Q: What surface of the target does the binder cover?

A: A largely hydrophobic patch of strands and adjoining loops on a DUF5666 domain-containing protein from Niastella. The structures and binding outcomes here are all computed, not measured.

Q: The target sequence is: MAKSAKKAKPKPKPSIKTKGETVKPQALTASSLVATEAPHSQQVNIAFTFTGGLGQATAVLFRRGVLINMQSVSNSGNINFSNVQTGDVVAVNGVCAGKAVVAINTDTVPDSPEEFTAGLIIASYLIK

The starting minibinder is: QKFFFFFFNSPEEAREFYEMAKKIRKVLKEKGEDTEALEVVEKMIEEYEKEGGDSFSFSFYLN

Predicted complex (target, then binder):
Amino acid sequence: MAKSAKKAKPKPKPSIKTKGETVKPQALTASSLVATEAPHSQQVNIAFTFTGGLGQATAVLFRRGVLINMQSVSNSGNINFSNVQTGDVVAVNGVCAGKAVVAINTDTVPDSPEEFTAGLIIASYLIK
Amino acid sequence: QKFFFFFFNSPEEAREFYEMAKKIRKVLKEKGEDTEALEVVEKMIEEYEKEGGDSFSFSFYLN
């Protein structure tokens, strides 16, 4: 598909289509709320460490292409997701003025921790 | 080249990201470092703000 696309294109999904329309994430359903304390819950912590400058990042939890949860940090901090399952994906986007380290407390592909130099932070981690 | 999604919870989050990205881009440019990816994301946020989105995501390829 196109490089550096103007964003006018409905694009690729998770399960949500965004061709000029606003679609609410499915992660806010009642079943998502109930599942937060399910017996087979796995807690995933994503730790962000910014050194040598400011940073900002967002982590998004996807399950089978559906956005389940999303949280952000300003500067160093932690994001916790509960009820995480094998096969879920944690997508990370952010920006840092200095060095950033992303560390996830469970086994992932690719491995963490991962370091980023100043600029854009973009990564995806498959939960094993 | 990779395909990416960007997500923001709110227009306020996108705005904060945008302002920080601009500051960082200036620093990188002064160091002679590549700023293309930041420029793409900044432009996409500008377009989102003109269109008045509630929550948004966008996708792009980087070289």

Binder Phe4, in the first strand, rests against target Ile122. Is Phe4→Tyr a predicted gain, loss or neutral change for binding?

A: A loss. The mutant has no reliable placement on the target. The added hydroxyl may suit this nonpolar contact poorly.

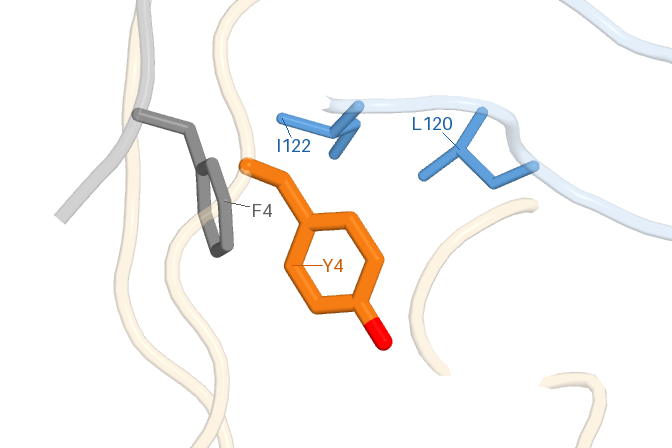
Phe4→Tyr near target Leu120 and Ile122, with the old side chain gray, the new one orange and target residues blue. These views use one predicted model apiece and draw its polar contacts as dashes; the text counts only contacts that most of the models share.

Q: Binder Leu28, in the first helix, touches target Ala118. What's the predicted binding outcome of Leu28→Val?

A: A reduction, with no dependable binding position. Valine may be too short to reach that loop, and it is less comfortable in a helix.

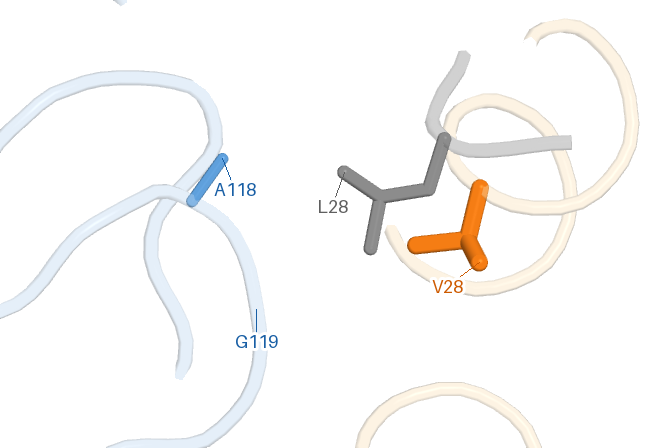
Leu28→Val near target Ala118 and Gly119.

Q: Binder Met44, in the second helix, grazes target Lys7. Would Met44→Ser make a stronger or weaker candidate?

A: Stronger, the predictions suggest, so it enters the parent sequence, the running best. The binder shifts, and serine makes no lasting target contact, so its own contacts don't explain the gain.

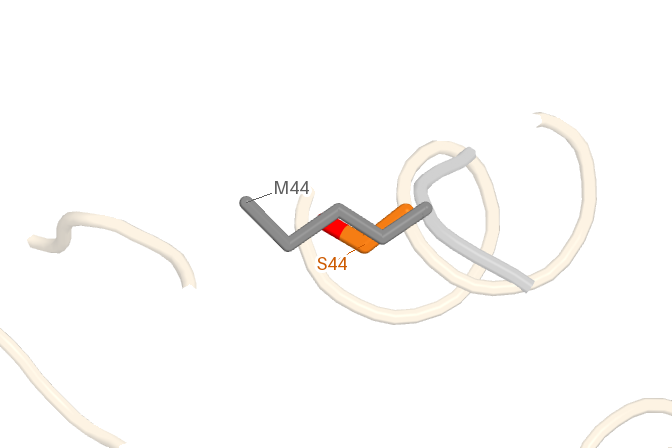
Met44→Ser, with no target residue close enough to draw.

Q: Binder Ile24, in the first helix, sits against target Val95, Cys96 and Ala97. Does Ile24→Glu improve predicted binding, or is it a liability?

A: It's a severe liability, leaving the binder's placement uncertain. Burying a charge against these nonpolar residues is probably costly.

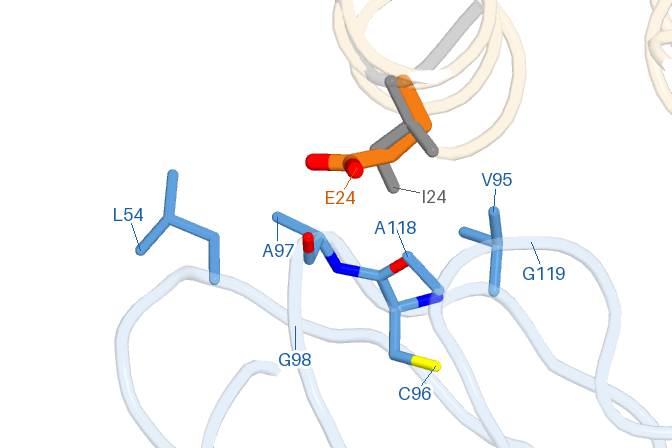
Ile24→Glu near target Val95, Cys96 and Ala97.

Q: Binder Phe6, in the first strand, lies on target Asn93, Leu120 and Ile122. How would you label Phe6→Tyr for binding?

A: A predicted loss. Tyrosine keeps Asn93 and Ile122 and hydrogen-bonds to the backbone of target Gly94 and Ile121, but leaves Leu120. The binder moves, breaking its Asn9 hydrogen bond to target Ser72. The new bonds apparently don't repay the disrupted fit.

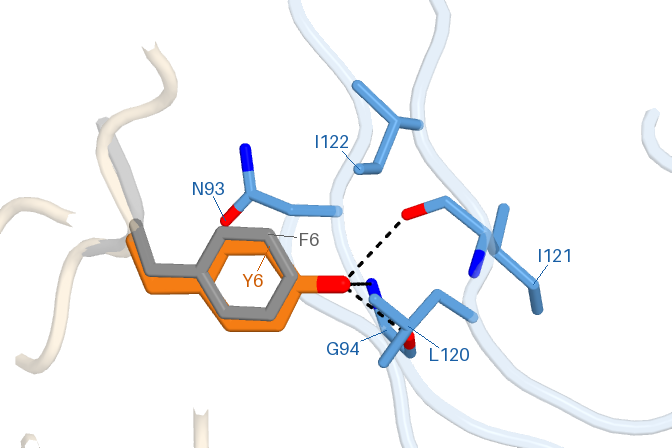
Phe6→Tyr among target Asn93, Gly94, Leu120, Ile121 and Ile122.

Q: Binder Ile24 covers target Val95 through Ala97, and binder Leu28 meets target Ala118. What's the expected outcome of Ile24→Trp + Leu28→Met?

A: A large reduction in binding, with no trustworthy arrangement of the complex. Tryptophan may be too bulky, but the two effects can't be separated.

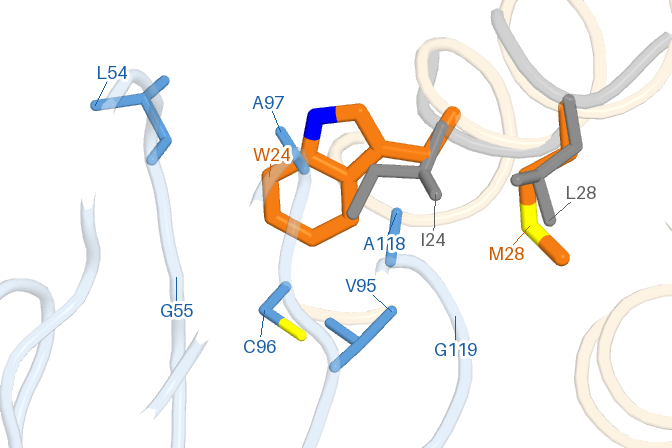
Ile24→Trp + Leu28→Met near target Val95, Cys96, Ala97 and Ala118.

Q: Binder Phe7 contacts target Val60, Phe62, Leu67 and Met70, and its backbone hydrogen-bonds to target Asn93. Binder Leu62, in the second strand, brushes target Leu120 and Ile122. Is Phe7→Tyr + Leu62→Ala stronger or weaker?

A: Much weaker, by prediction. The binder repositions, Tyr7 retains only Leu67 and Met70, and Ala62 has no persistent contact. The Asn9 bond to target Ser72 also goes. A hydroxyl in a hydrophobic cluster could be responsible, as could the lost leucine.

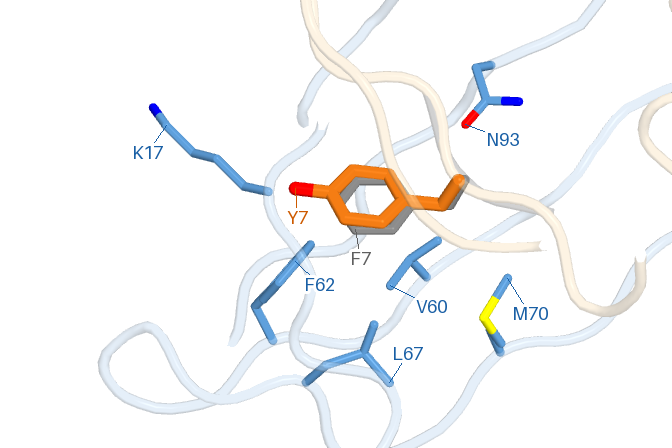
Phe7→Tyr near target Val60, Phe62, Leu67, Met70 and Asn93.

Q: Binder Phe8, in a loop, only skims target Met70. Does Phe8→Ser help or hurt?

A: It's expected to hurt binding badly, and no convincing complex emerges. So light a contact hardly explains that; the large side chain may support the binder's own fold.

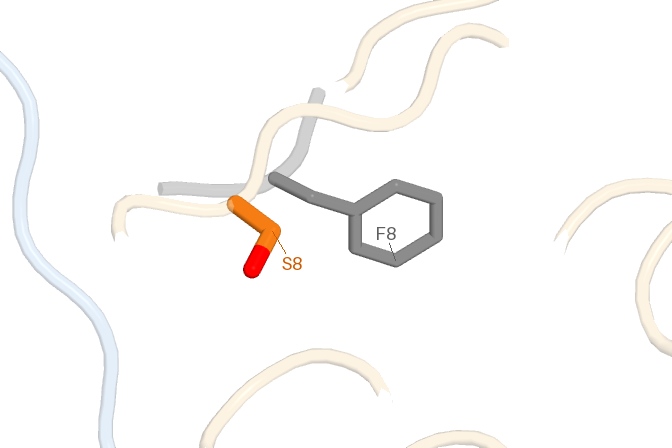
Phe8→Ser, with no target residue close enough to draw.

Q: Back to binder Phe4, on target Ile122. Is Phe4→Asp a gain, a loss or neutral?

A: A predicted loss. Aspartate still touches Ile122, but the binder shifts, losing the hydrogen bonds from its Phe7 backbone to target Asn93 and its Asn9 to target Ser72. Together with tyrosine, this suggests that added polarity is unwelcome here.

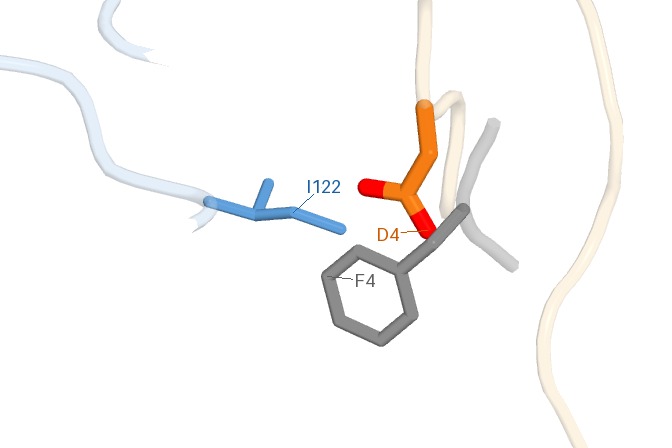
Phe4→Asp beside target Ile122.

Q: With binder Ile24 against target Val95, Cys96 and Ala97, what's the predicted outcome of Ile24→Val?

A: An improvement, and it joins the parent sequence. Valine keeps the same partners as the binder resettles. Being a little smaller yet still nonpolar, it may let the helix seat more snugly.

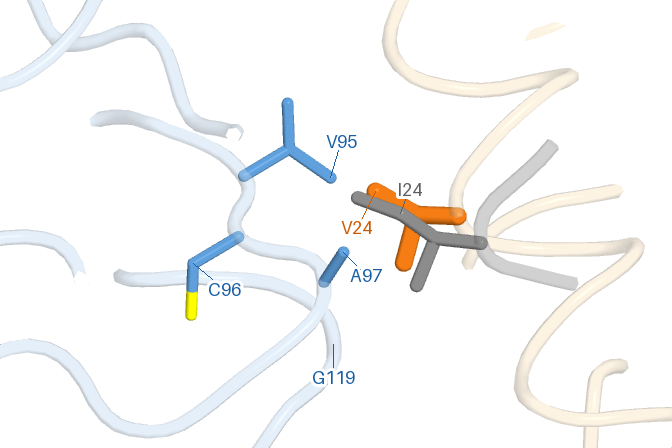
Ile24→Val beside target Val95, Cys96 and Ala97.

Q: Binder Val24 now occupies that spot. Would Val24→Met be a stronger or weaker candidate?

A: Far weaker in the predictions. Methionine keeps Cys96 and Ala97 but loses Val95. The displaced binder gains some contacts, including a hydrogen bond from its Glu16 to target Gln56, but its Phe6 leaves target Ile122 and its Phe7 leaves target Leu67. The site seems to prefer a compact, branched side chain.

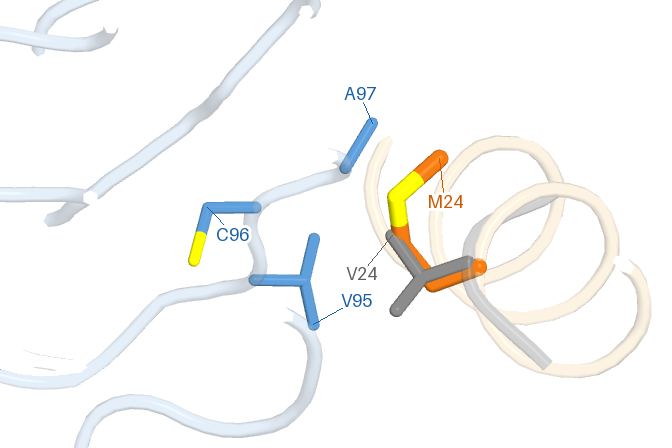
Val24→Met beside target Val95, Cys96 and Ala97.

Q: Binder Phe6 spans target Asn93, Leu120 and Ile122. Is Phe6→Ser an improvement or a liability?

A: A major predicted liability. Serine holds no stable target contact and the binder moves. Hydrogen bonds disappear from its Phe7 backbone to target Asn93, and from its Glu13 to target Gln56 and Ser72. The ring probably anchors the surrounding interface.

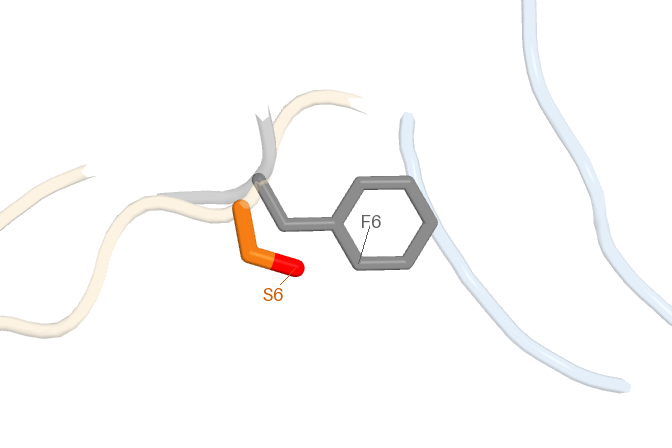
Phe6→Ser, with no target residue close enough to draw.

Q: And at that same ring, how would you label Phe6→Leu?

A: A loss of predicted binding. Leucine touches only target Asn93, giving up Leu120 and Ile122. Hydrophobicity alone seems insufficient without phenylalanine's reach and shape.

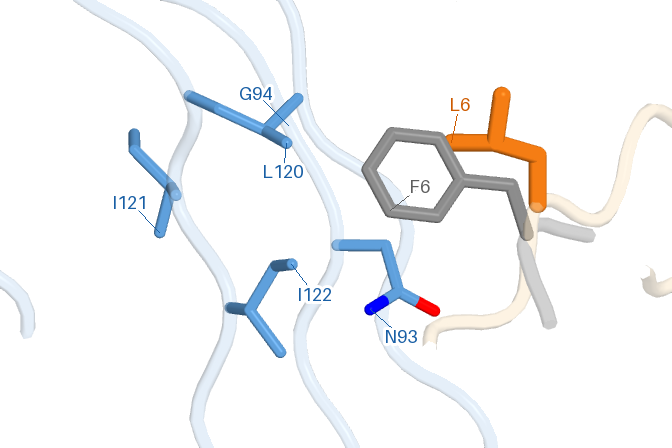
Phe6→Leu near target Asn93, Leu120 and Ile122.

Q: Binder Phe3, in the first strand, and Ala14, in the first helix, have no consistent target contact. What's the outcome of Phe3→Leu + Ala14→Leu?

A: A predicted improvement, so both enter the parent sequence. Neither leucine engages the target steadily, but binder Glu13 gains a hydrogen bond to target Thr58, and binder Leu38 meets target Gly119. Altered packing within the binder may be the cause, though neither mutation can be credited alone.

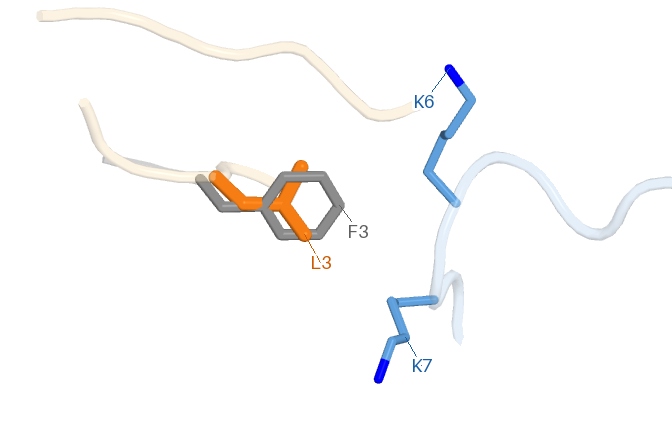
Phe3→Leu near target Lys6 and Lys7.

Q: Binder Phe8 lightly touches target Met70. Would Phe8→Met be stronger or weaker?

A: Neither; predicted binding is about equivalent, and the parent sequence stays. Methionine brushes target Met70 and Asn93, and binder Phe6 picks up target Gly94. Given the serine result, this position seems to need nonpolar bulk, though not necessarily a ring.

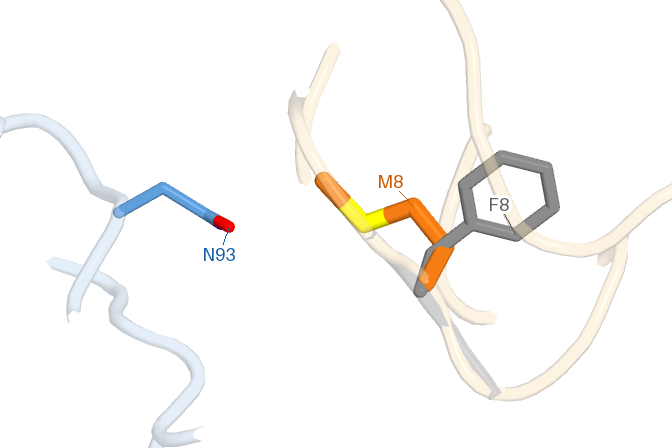
Phe8→Met near target Asn93.

Q: Binder Leu3 has no regular partner on the target. Does Leu3→Gln improve binding, or is it a liability?

A: Neither; it's predicted to be neutral, so leucine stays. Glutamine also forms no lasting contact, which may be why polarity is tolerated here.

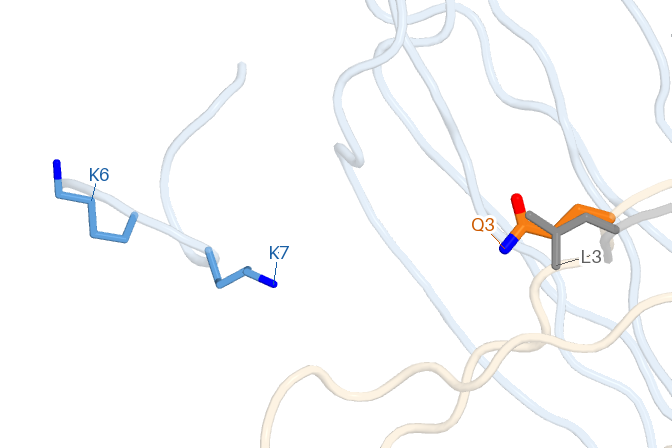
Leu3→Gln near target Lys6 and Lys7.

Q: Which design comes out best overall?

A: The one carrying Phe3→Leu + Ala14→Leu + Ile24→Val + Met44→Ser. It is predicted to bind far better than the starting design, with a confidently modelled interface.

Its sequence is: QKLFFFFFNSPEELREFYEMAKKVRKVLKEKGEDTEALEVVEKSIEEYEKEGGDSFSFSFYLN

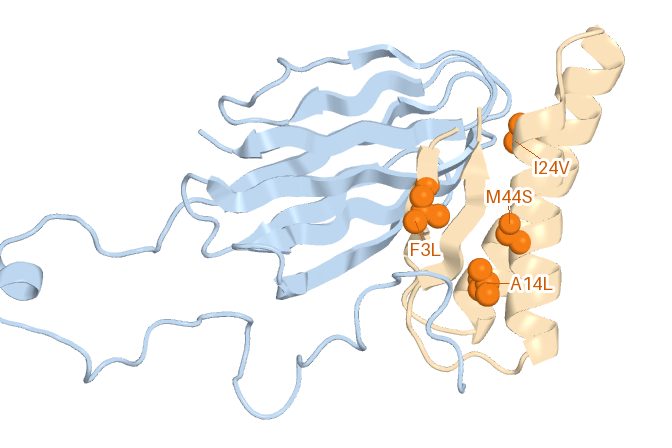
The whole final complex, with the target pale blue, the binder pale orange and the side chains that differ from the start as orange spheres.

Q: What does this target want from a binder?

A: The predictions favor phenylalanines along the binder's first strand: Phe4 on target Ile122, Phe6 across target Asn93, Leu120 and Ile122, and Phe7 against target Val60, Phe62 and Leu67, although Phe7 is never varied alone. In the first helix, they favor compact Val24 on target Val95 through Ala97, and leucine over valine at 28, by target Ala118.

Binder Phe17 and Met20 add nonpolar cover around target Val95, as Ala37, Leu38 and Val41 do on target Leu120, but none of these is varied. Hydrogen bonds link the binder's Phe7 backbone to target Asn93, its Asn9 to target Ser72, and its Glu13 to target Gln56, Thr58 and Ser72. Several mutants with weaker predicted binding lose some of these.

The predictions argue against added polarity at binder positions 4 and 6, a smaller side chain at 6, and charge or extra length at 24. Positions with little target contact can matter too: 8 does best with a large nonpolar residue, and 44 does better with serine than methionine.